Mutating a minibinder against a DjlA N-terminal domain protein

The target is a co-chaperone DjlA N-terminal domain-containing protein from Phyllobacteriaceae.

Target sequence: MVGRTSFGFLGRFGRSADLRAFDEGLRRCDVHPAQVPEGAKLAAVRLVQQFSPDATALPDAAYREAASLLAFCIQGEARLGEILGPEEAALLSHRLQAATDSEGRLDAALVLLALHAGLVSPDVRAEFSLRIVQE

Starting binder sequence: RRMDLSKSHLRSLVEEIVEFLREHGFDDAAEELEADFDREVFDSDGDPKELARAFKELIRSVKPKVEERLEDEGDRETFEELTLAAIAYAAAFA

Structure prediction before any mutation:
């Protein structure tokens, strides 16, 4: 069972489609998927599934929304404002702030994933006071 | 949707790491992780924040025993996926 530890319950079929949806979300935010470590993207996909009541029927939008938050961590509000418009970038900024206030457990986990994977830009770390709490 | 920390979810995450370790010849590390998880997390009476912190520290203690000895890049990526997902999940409740 080569892929069983990577998917949990679905096997490999759903994983490649889910990763594709996540990668499309990154591309929409001008983040090239090849520039994000594969392990981090797969961990993000797993977290979306882990926080969902029915992982077998997750819509592509769930993965794209997770990817948008990760992309915000990478790019910052100013850059996403240029790509998506200032209103969309401000909504993502508010969403990240809510995640740091322990609202929306999936989003908190995604931000912490980005921190531990080294994906959060220095400007975002400073603006949101994000710190890696090493043991 | 708000979720509470679940010991069964933590066990599921640990079991995936344990199986990976056994599959790649790290039987001693796998046995130690299982025993430490049961003692320090699953059977512990700590509150959710304490359990999340103990779990995160446990996963972090495994990485140096294994990470540098995985020569295949795909295996390293899988190990990173499993440990990152586990740490991030638990850290969201700490």
């Amino acid at each position: 069972m080569v892929g069983r530890t990577s998917f949990g319950f679905l096997g490999r079929f759903g994983r490649s489609a889910d990763l594709r949806a996540f990668d499309e979300g990154l591309r929409r935010c001008d983040v090239h998927p090849a520039q994000v470590p594969e392990g981090a993207k797969l961990a993000a996909v797993r977290l979306v599934q882990q926080f969902s009541p029915d992982a077998t029927a997750l819509p592509d939008a769930a993965y794209r929304e997770a990817a948008s938050l990760l992309a915000f961590c990478i790019q910052g509000e100013a850059r996403l404002g240029e790509i998506l418009g200032p209103e969309e970038a401000a909504l993502l900024s508010h969403r990240l702030q809510a995640a740091t206030d322990s609202e929306g457990r999936l989003d908190a986990a995604l931000v912490l994933l980005a921190l531990h994977a080294g994906l959060v830009s220095p400007d975002v770390r400073a603006e949101f006071s994000l710190r890696i709490v090493q043991e | 949707r708000r979720m509470d920390l679940s010991k069964s979810h933590l066990r599921s995450l640990v079991e995936e790491i344990v199986e990976f370790l056994r599959e790649h010849g790290f039987d001693d590390a796998a046995e130690e992780l299982e025993a430490d998880f049961d003692r320090e997390v699953f059977d512990s009476d700590g509150d959710p924040k304490e359990l999340a912190r103990a779990f995160k520290e446990l996963i972090r203690s495994v990485k140096p025993k294994v990470e540098e000895r995985l020569e295949d890049e795909g295996d390293r990526e899988t190990f990173e996926e499993l440990t990152l997902a586990a740490i991030a999940y638990a850290a969201a409740f700490a």

All structures and effects on binding here are computed predictions, presumably reasonable guesses, and none is measured.

1. The starting binder, the initial running best, receives glutamate 16 to isoleucine, leucine 84 to phenylalanine and tyrosine 89 to methionine. Glu16 forms a salt bridge with target Arg46. In helix 4, Leu84 touches target Ala40, Leu113 and His116, and Tyr89 touches target Phe51. This form is predicted to grip the target far less tightly. No reliable complex emerges; the lost charge pair and crowding at position 84 are both possible causes.

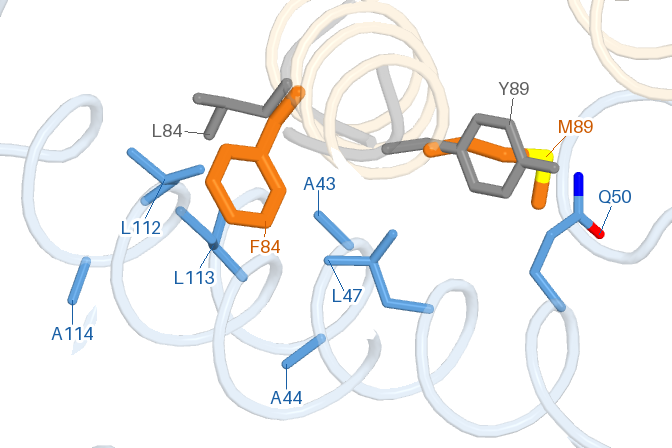
Tyrosine 89 to methionine and leucine 84 to phenylalanine, overlaid on the earlier pose near target Ala43, Leu47 and Leu113, with old side chains gray, new ones orange and target residues blue. Only one of the repeated predictions is pictured each time, with dashes for its possible hydrogen bonds; some don't hold up in repeat predictions, and the text doesn't count them.

2. The mutations are glutamate 19 to aspartate, arginine 60 to phenylalanine and leucine 84 to isoleucine. Glu19 grazes target Arg4, Arg60 hydrogen-bonds to target His116 and touches Glu135, and Leu84 meets target Ala40, Leu113 and His116. Introduced into the running best, they produce a large predicted loss in binding. Placement is uncertain. Phenylalanine cannot make arginine's hydrogen bond, and isoleucine branches nearer the backbone than leucine; either could matter.

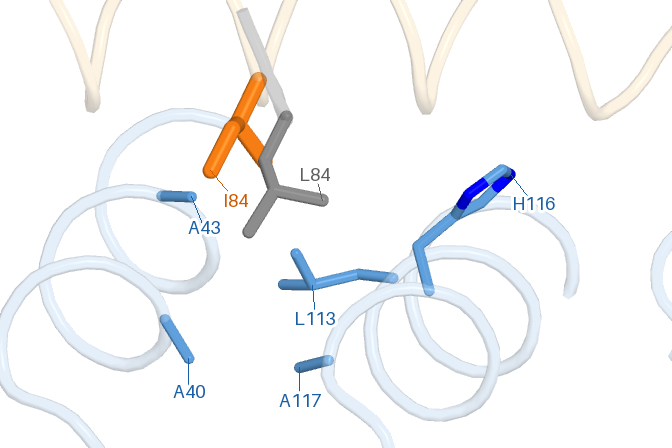
Leucine 84 to isoleucine, among target Ala40, Leu113, His116 and Ala117.

3. Consider alanine 91 to glutamine, where the helix 4 methyl group rests against target Leu112. Relative to the running best, predicted affinity is lowered. The mutant has no dependable pose, but a longer, polar side chain may be hard to accommodate beside that leucine.

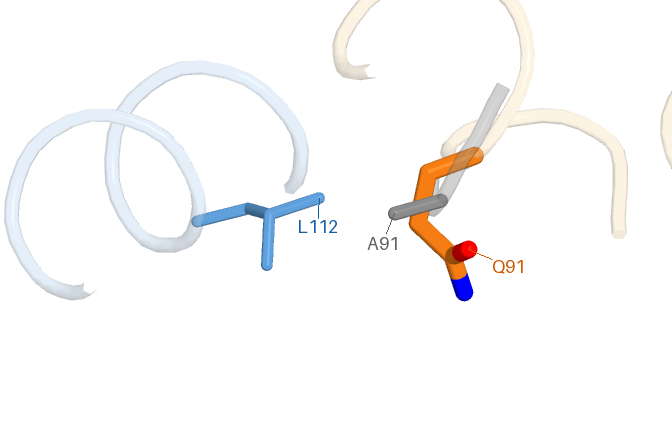
Alanine 91 to glutamine, beside target Leu112.

4. This mutant combines glutamate 16 to aspartate, glutamate 57 to arginine and phenylalanine 93 to leucine. Glu16 pairs with target Arg46, Glu57 lies near the like-charged target Glu135, and Phe93 touches target Phe51. The modelled grip is much weaker, and the binder cannot be placed with confidence. Shortening the acid or removing the ring may outweigh any relief of repulsion.

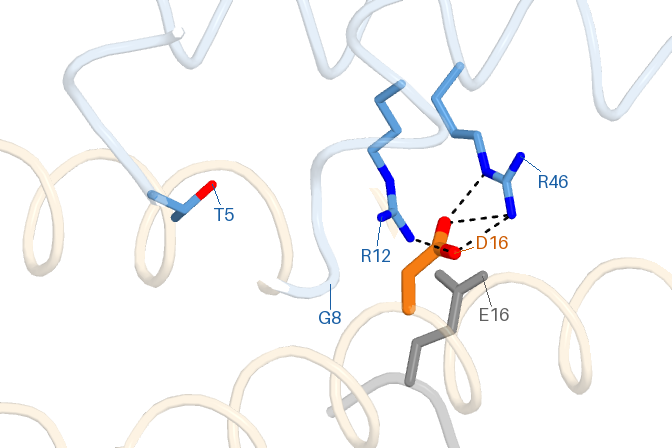
Glutamate 16 to aspartate, near target Arg12 and Arg46.

5. The mutations are glutamate 23 to serine, glutamate 81 to tyrosine and phenylalanine 93 to glutamine. Glu23 brushes target Met1, and Phe93 meets target Phe51. Glu81, in helix 4, forms salt bridges with target Arg15 and Arg46 and touches Gly39, Leu42 and Ala43. Together they produce a predicted loss in binding. No trustworthy pose results, though removing the charge between two arginines is a plausible contributor.

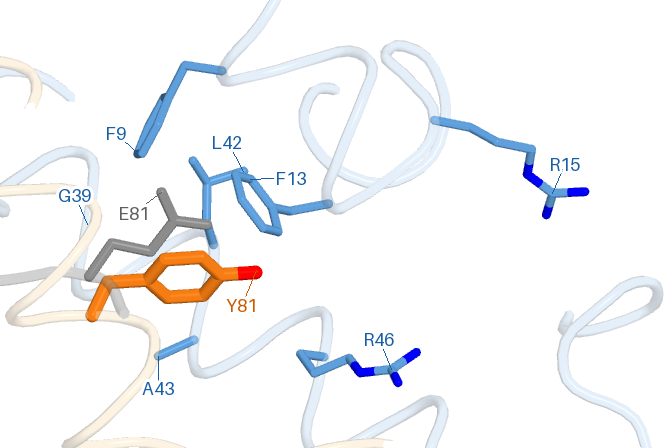
Glutamate 81 to tyrosine, near target Arg15, Leu42 and Arg46.

6. Consider glutamate 19 to arginine, leucine 84 to alanine and alanine 92 to valine. Glu19 skims target Arg4, and Leu84 contacts target Ala40, Leu113 and His116. Ala92 touches target Ala109 and has a backbone hydrogen bond to Arg105. Computed affinity is sharply lowered, with no settled pose. Alanine could leave a cavity at 84 and valine could crowd 92, but their effects are not separated.

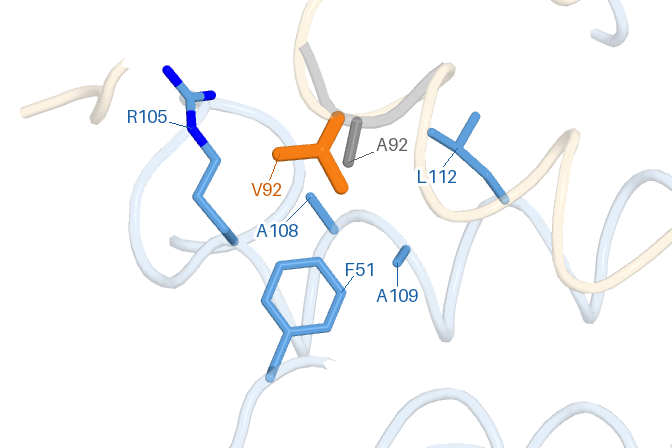
Alanine 92 to valine, overlaid on the earlier pose near target Arg105, Ala108 and Ala109.

7. Arginine 2 to proline alters the binder's N-terminal loop, where Arg2 has no lasting target contact. The proline form is predicted to grip the target much more tightly and becomes the running best. Pro2 rests against target Arg105. Binder Arg53 also gains contact with target Glu135, and Leu84 with target Ala117, while Glu81 leaves target Ala43. Proline probably stiffens the loop and removes a positive charge unwelcome near Arg105.

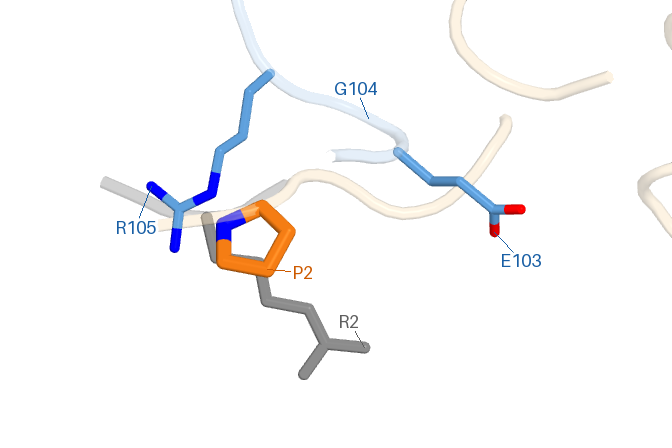
Arginine 2 to proline, beside target Glu103, Gly104 and Arg105.

8. Glutamate 81 to alanine replaces the residue that bridges target Arg15 and Arg46 and touches Gly39 and Leu42. Introduced into the running best, it produces a large loss in predicted binding. Ala81 touches target Phe13, Gly39 and Leu42, but both salt bridges vanish and the binder shifts. Binder Glu16 trades target Arg46 for Arg12, Pro2 leaves target Arg105, and Met3 loses its backbone hydrogen bond to target Gly104. The carboxylate at 81 seems to anchor the whole arrangement.

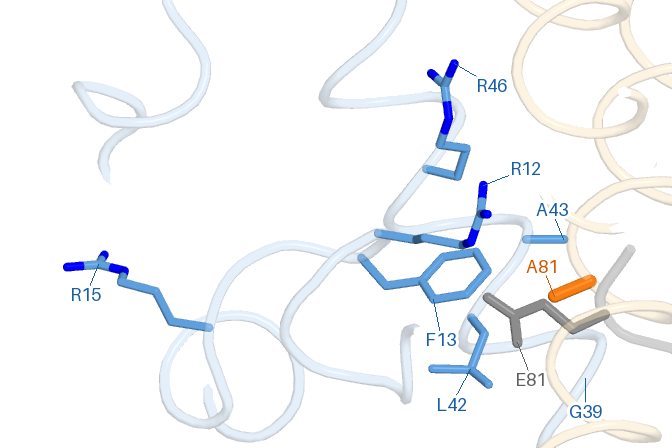
Glutamate 81 to alanine, near target Phe13, Arg15 and Arg46.

9. Consider arginine 53 to glutamine, glutamate 81 to aspartate and alanine 88 to proline. Arg53 touches target Glu135, Glu81 pairs with target Arg15 and Arg46, and Ala88 meets target Leu47 and Leu113. Predicted affinity is greatly lowered, and no convincing complex forms. Proline may distort helix 4, and aspartate may be too short to reach both arginines.

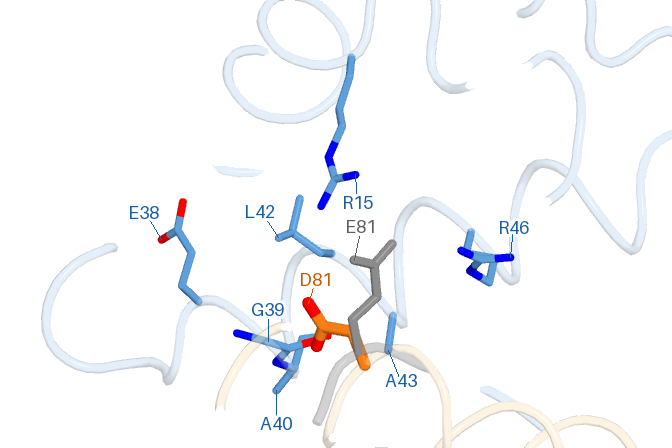
Glutamate 81 to aspartate, overlaid on the earlier pose near target Arg15, Gly39 and Arg46.

10. This mutant carries leucine 5 to phenylalanine, glutamate 77 to alanine and tyrosine 89 to phenylalanine. Leu5, in the loop, has no regular partner; Glu77 lies against target Glu38, and Tyr89 against target Phe51. It is predicted to grip more tightly, and all three mutations pass into the running best. Phe5 still lacks a steady contact, Ala77 stays by Glu38, and Phe89 meets both Leu47 and Phe51, while binder Phe93 leaves Phe51. Removing an acid beside an acid and a hydroxyl beside hydrophobic residues could both help, though no single mutation can be credited.

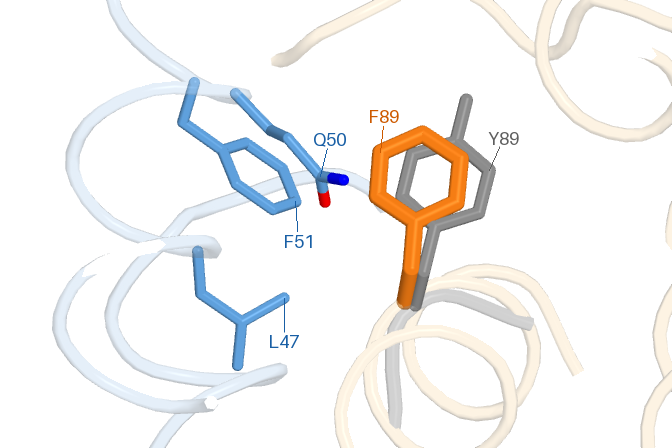
Tyrosine 89 to phenylalanine, near target Leu47, Gln50 and Phe51.

11. Isoleucine 87 to glutamine changes a helix 4 residue lying against target His116. In the running best, it produces a large computed loss in binding. Gln87 still touches His116, but the salt bridge from binder Lys49 to target Glu103 disappears. Glutamine may cover the histidine ring less well, although the contacts hardly explain so great a loss.

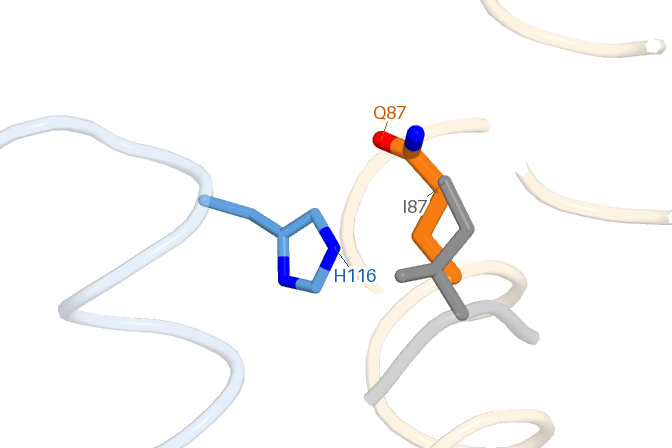
Isoleucine 87 to glutamine, beside target His116.

12. Consider glutamate 16 to histidine, glutamate 81 to aspartate and phenylalanine 89 to aspartate. Both glutamates pair with target Arg46, Glu81 also with Arg15, and Phe89 contacts target Leu47 and Phe51. Modelled affinity is lowered steeply, leaving no credible pose. The mutant probably disturbs the salt bridges while pushing a charge against a hydrophobic patch.

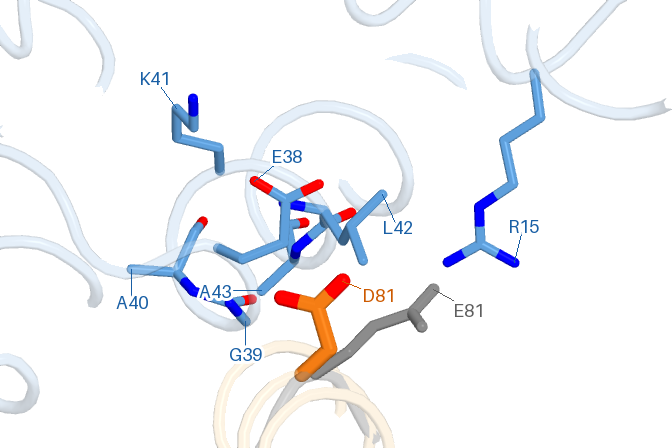
Glutamate 81 to aspartate, overlaid on the earlier pose near target Arg15, Glu38 and Leu42.

13. Alanine 88 to valine enlarges a helix 4 side chain facing target Leu113. The valine form is predicted to grip less tightly. Val88 reaches target Ala109 and Leu112 as well, but the binder moves, breaking its Met3 hydrogen bond to target Gly104 and its Lys49 salt bridge to target Glu103. The extra bulk seems to wedge the helix out of position, so added contacts need not mean a better fit.

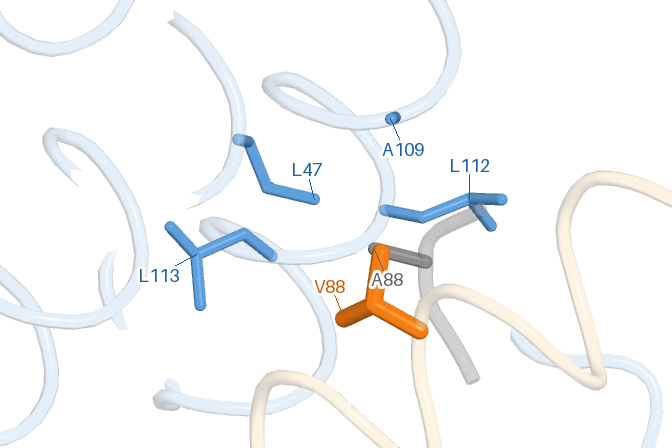
Alanine 88 to valine, among target Leu47, Ala109, Leu112 and Leu113.

14. Alanine 85 to methionine lengthens a helix 4 residue set against target Ala43 and Arg46. Introduced into the running best, it produces a large predicted loss in binding. Met85 contacts target Arg46, Leu47 and Gln50 in a shifted pose, and binder Pro2, Met3 and Lys49 lose their links to the target's Glu103–Arg105 loop. There is probably room here for little more than a methyl group.

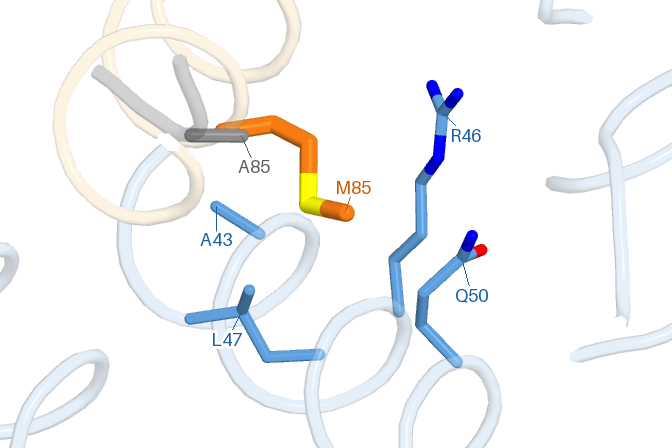
Alanine 85 to methionine, near target Ala43, Arg46, Leu47 and Gln50.

15. Consider lysine 56 to phenylalanine, proline 64 to arginine and alanine 91 to glutamine. In helix 3, Lys56 grazes target His116 and Val133, and Pro64 has no stable partner; Ala91 touches target Leu112. Predicted affinity is neither appreciably raised nor lowered, so the running best stands. Phe56 leans on His116, Gln91 keeps Leu112 and hydrogen-bonds to His116, and Arg64 stays unengaged. These gains may be offset by loss of the salt bridge from binder Lys49 to target Glu103.

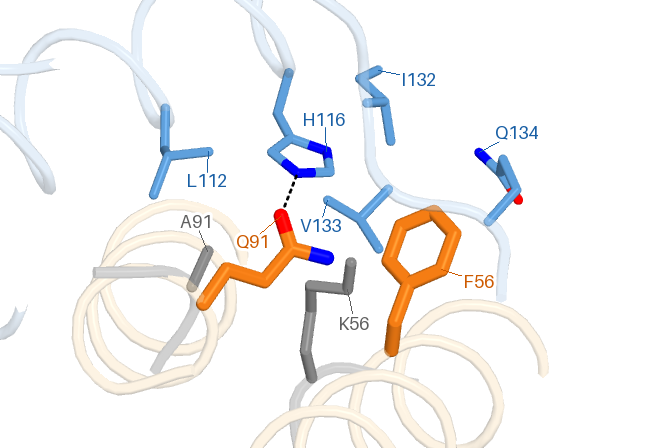
Lysine 56 to phenylalanine and alanine 91 to glutamine, near target Leu112, His116 and Val133.

16. Alanine 91 to glutamine is now made alone in the running best, again at the contact with target Leu112. This form is expected to grip far less tightly. Gln91 finds no consistent partner, the binder shifts, and Pro2, Met3 and Lys49 lose their links to the target's Glu103–Arg105 loop. Glutamine appears unfavorable by itself, as in mutant 3, so its companions in mutant 15 presumably compensate for it.

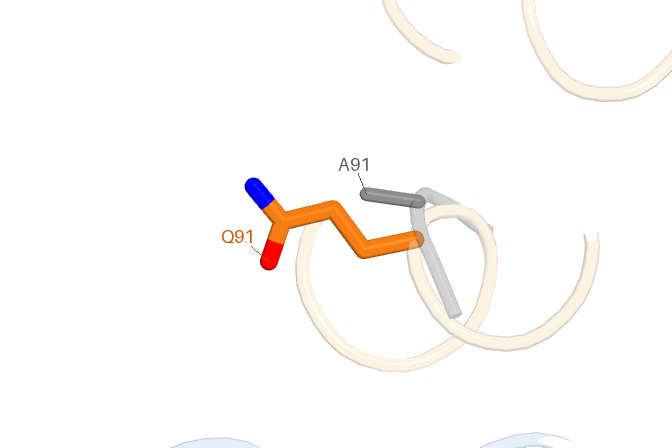
Alanine 91 to glutamine, with the old binder overlaid on the new pose and no target residue near enough to draw.

17. The mutations are leucine 13 to lysine, alanine 85 to leucine and isoleucine 87 to phenylalanine. Leu13, in helix 1, brushes target Gln50; Ala85 meets target Ala43 and Arg46, and Ile87 meets target His116. They produce a large loss in computed binding, and the pose changes. Lys13 hydrogen-bonds to Gln50 but approaches the like-charged Arg46, Leu85 touches target Arg46 and Leu47, and Phe87 retains His116. Repulsion may contribute, as may bulk at 85, echoing mutant 14.

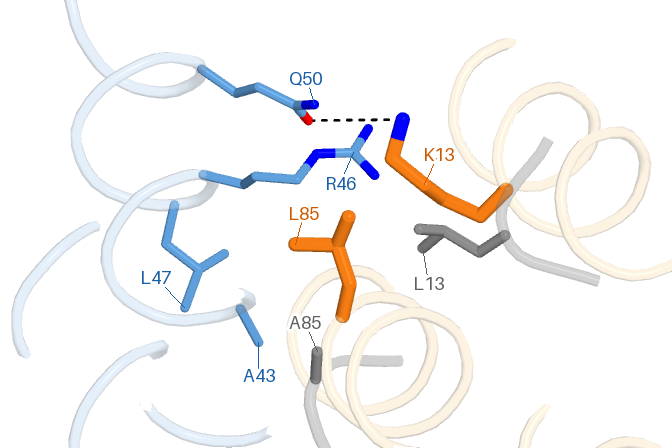
Alanine 85 to leucine and leucine 13 to lysine, near target Arg46, Leu47 and Gln50.

18. Consider glutamate 81 to alanine, alanine 88 to valine and alanine 91 to asparagine. Glu81 bridges target Arg15 and Arg46, Ala88 touches target Leu113, and Ala91 touches target Leu112. Predicted affinity is strongly lowered. Ala81 forms no salt bridges, Val88 spreads across target Leu47, Ala109, Leu112 and Leu113, and Asn91 stays by Leu112. The displaced binder again loses links to the target's Glu103–Arg105 loop. The first two mutations are each unfavorable alone and likely contribute here.

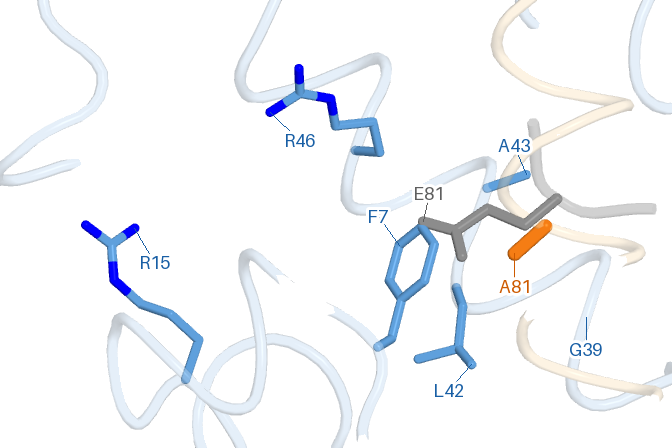
Glutamate 81 to alanine, near target Arg15, Leu42, Ala43 and Arg46.

The best design overall is mutant 10, carrying arginine 2 to proline, leucine 5 to phenylalanine, glutamate 77 to alanine and tyrosine 89 to phenylalanine. It is predicted to bind far better than the start, with a confidently modelled interface.

Final binder sequence: RPMDFSKSHLRSLVEEIVEFLREHGFDDAAEELEADFDREVFDSDGDPKELARAFKELIRSVKPKVEERLEDEGDRATFEELTLAAIAFAAAFA

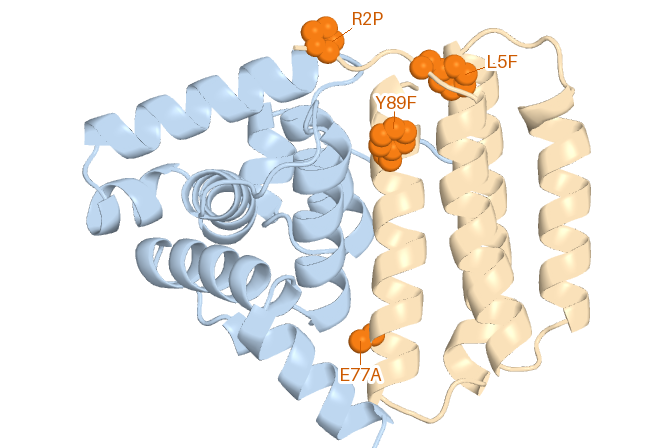
The final complex, with the target pale blue, the binder pale orange and side chains that differ from the start as orange spheres.

The predictions favor a binder whose helix 4 lies close against the target. Glutamate at 81 suits target Arg15 and Arg46, apparently supported by binder Glu16. Alanines at 85, 88 and 91 fit against target Ala43, Leu113 and Leu112, respectively, and isoleucine at 87 suits target His116. Leu84, Phe89 and Ala92 supply further hydrophobic contact, and Ala77 avoids a like charge by target Glu38, though these positions are never varied alone.

Proline at binder position 2 gives the clearest predicted gain. Along with the Met3 backbone and Lys49, it engages the target's Glu103–Arg105 loop, and those links repeatedly break in mutants modelled as weaker. The predictions argue against removing the charge at 81, enlarging 85 or 88, and placing glutamine at 87 or, without compensating mutations, at 91.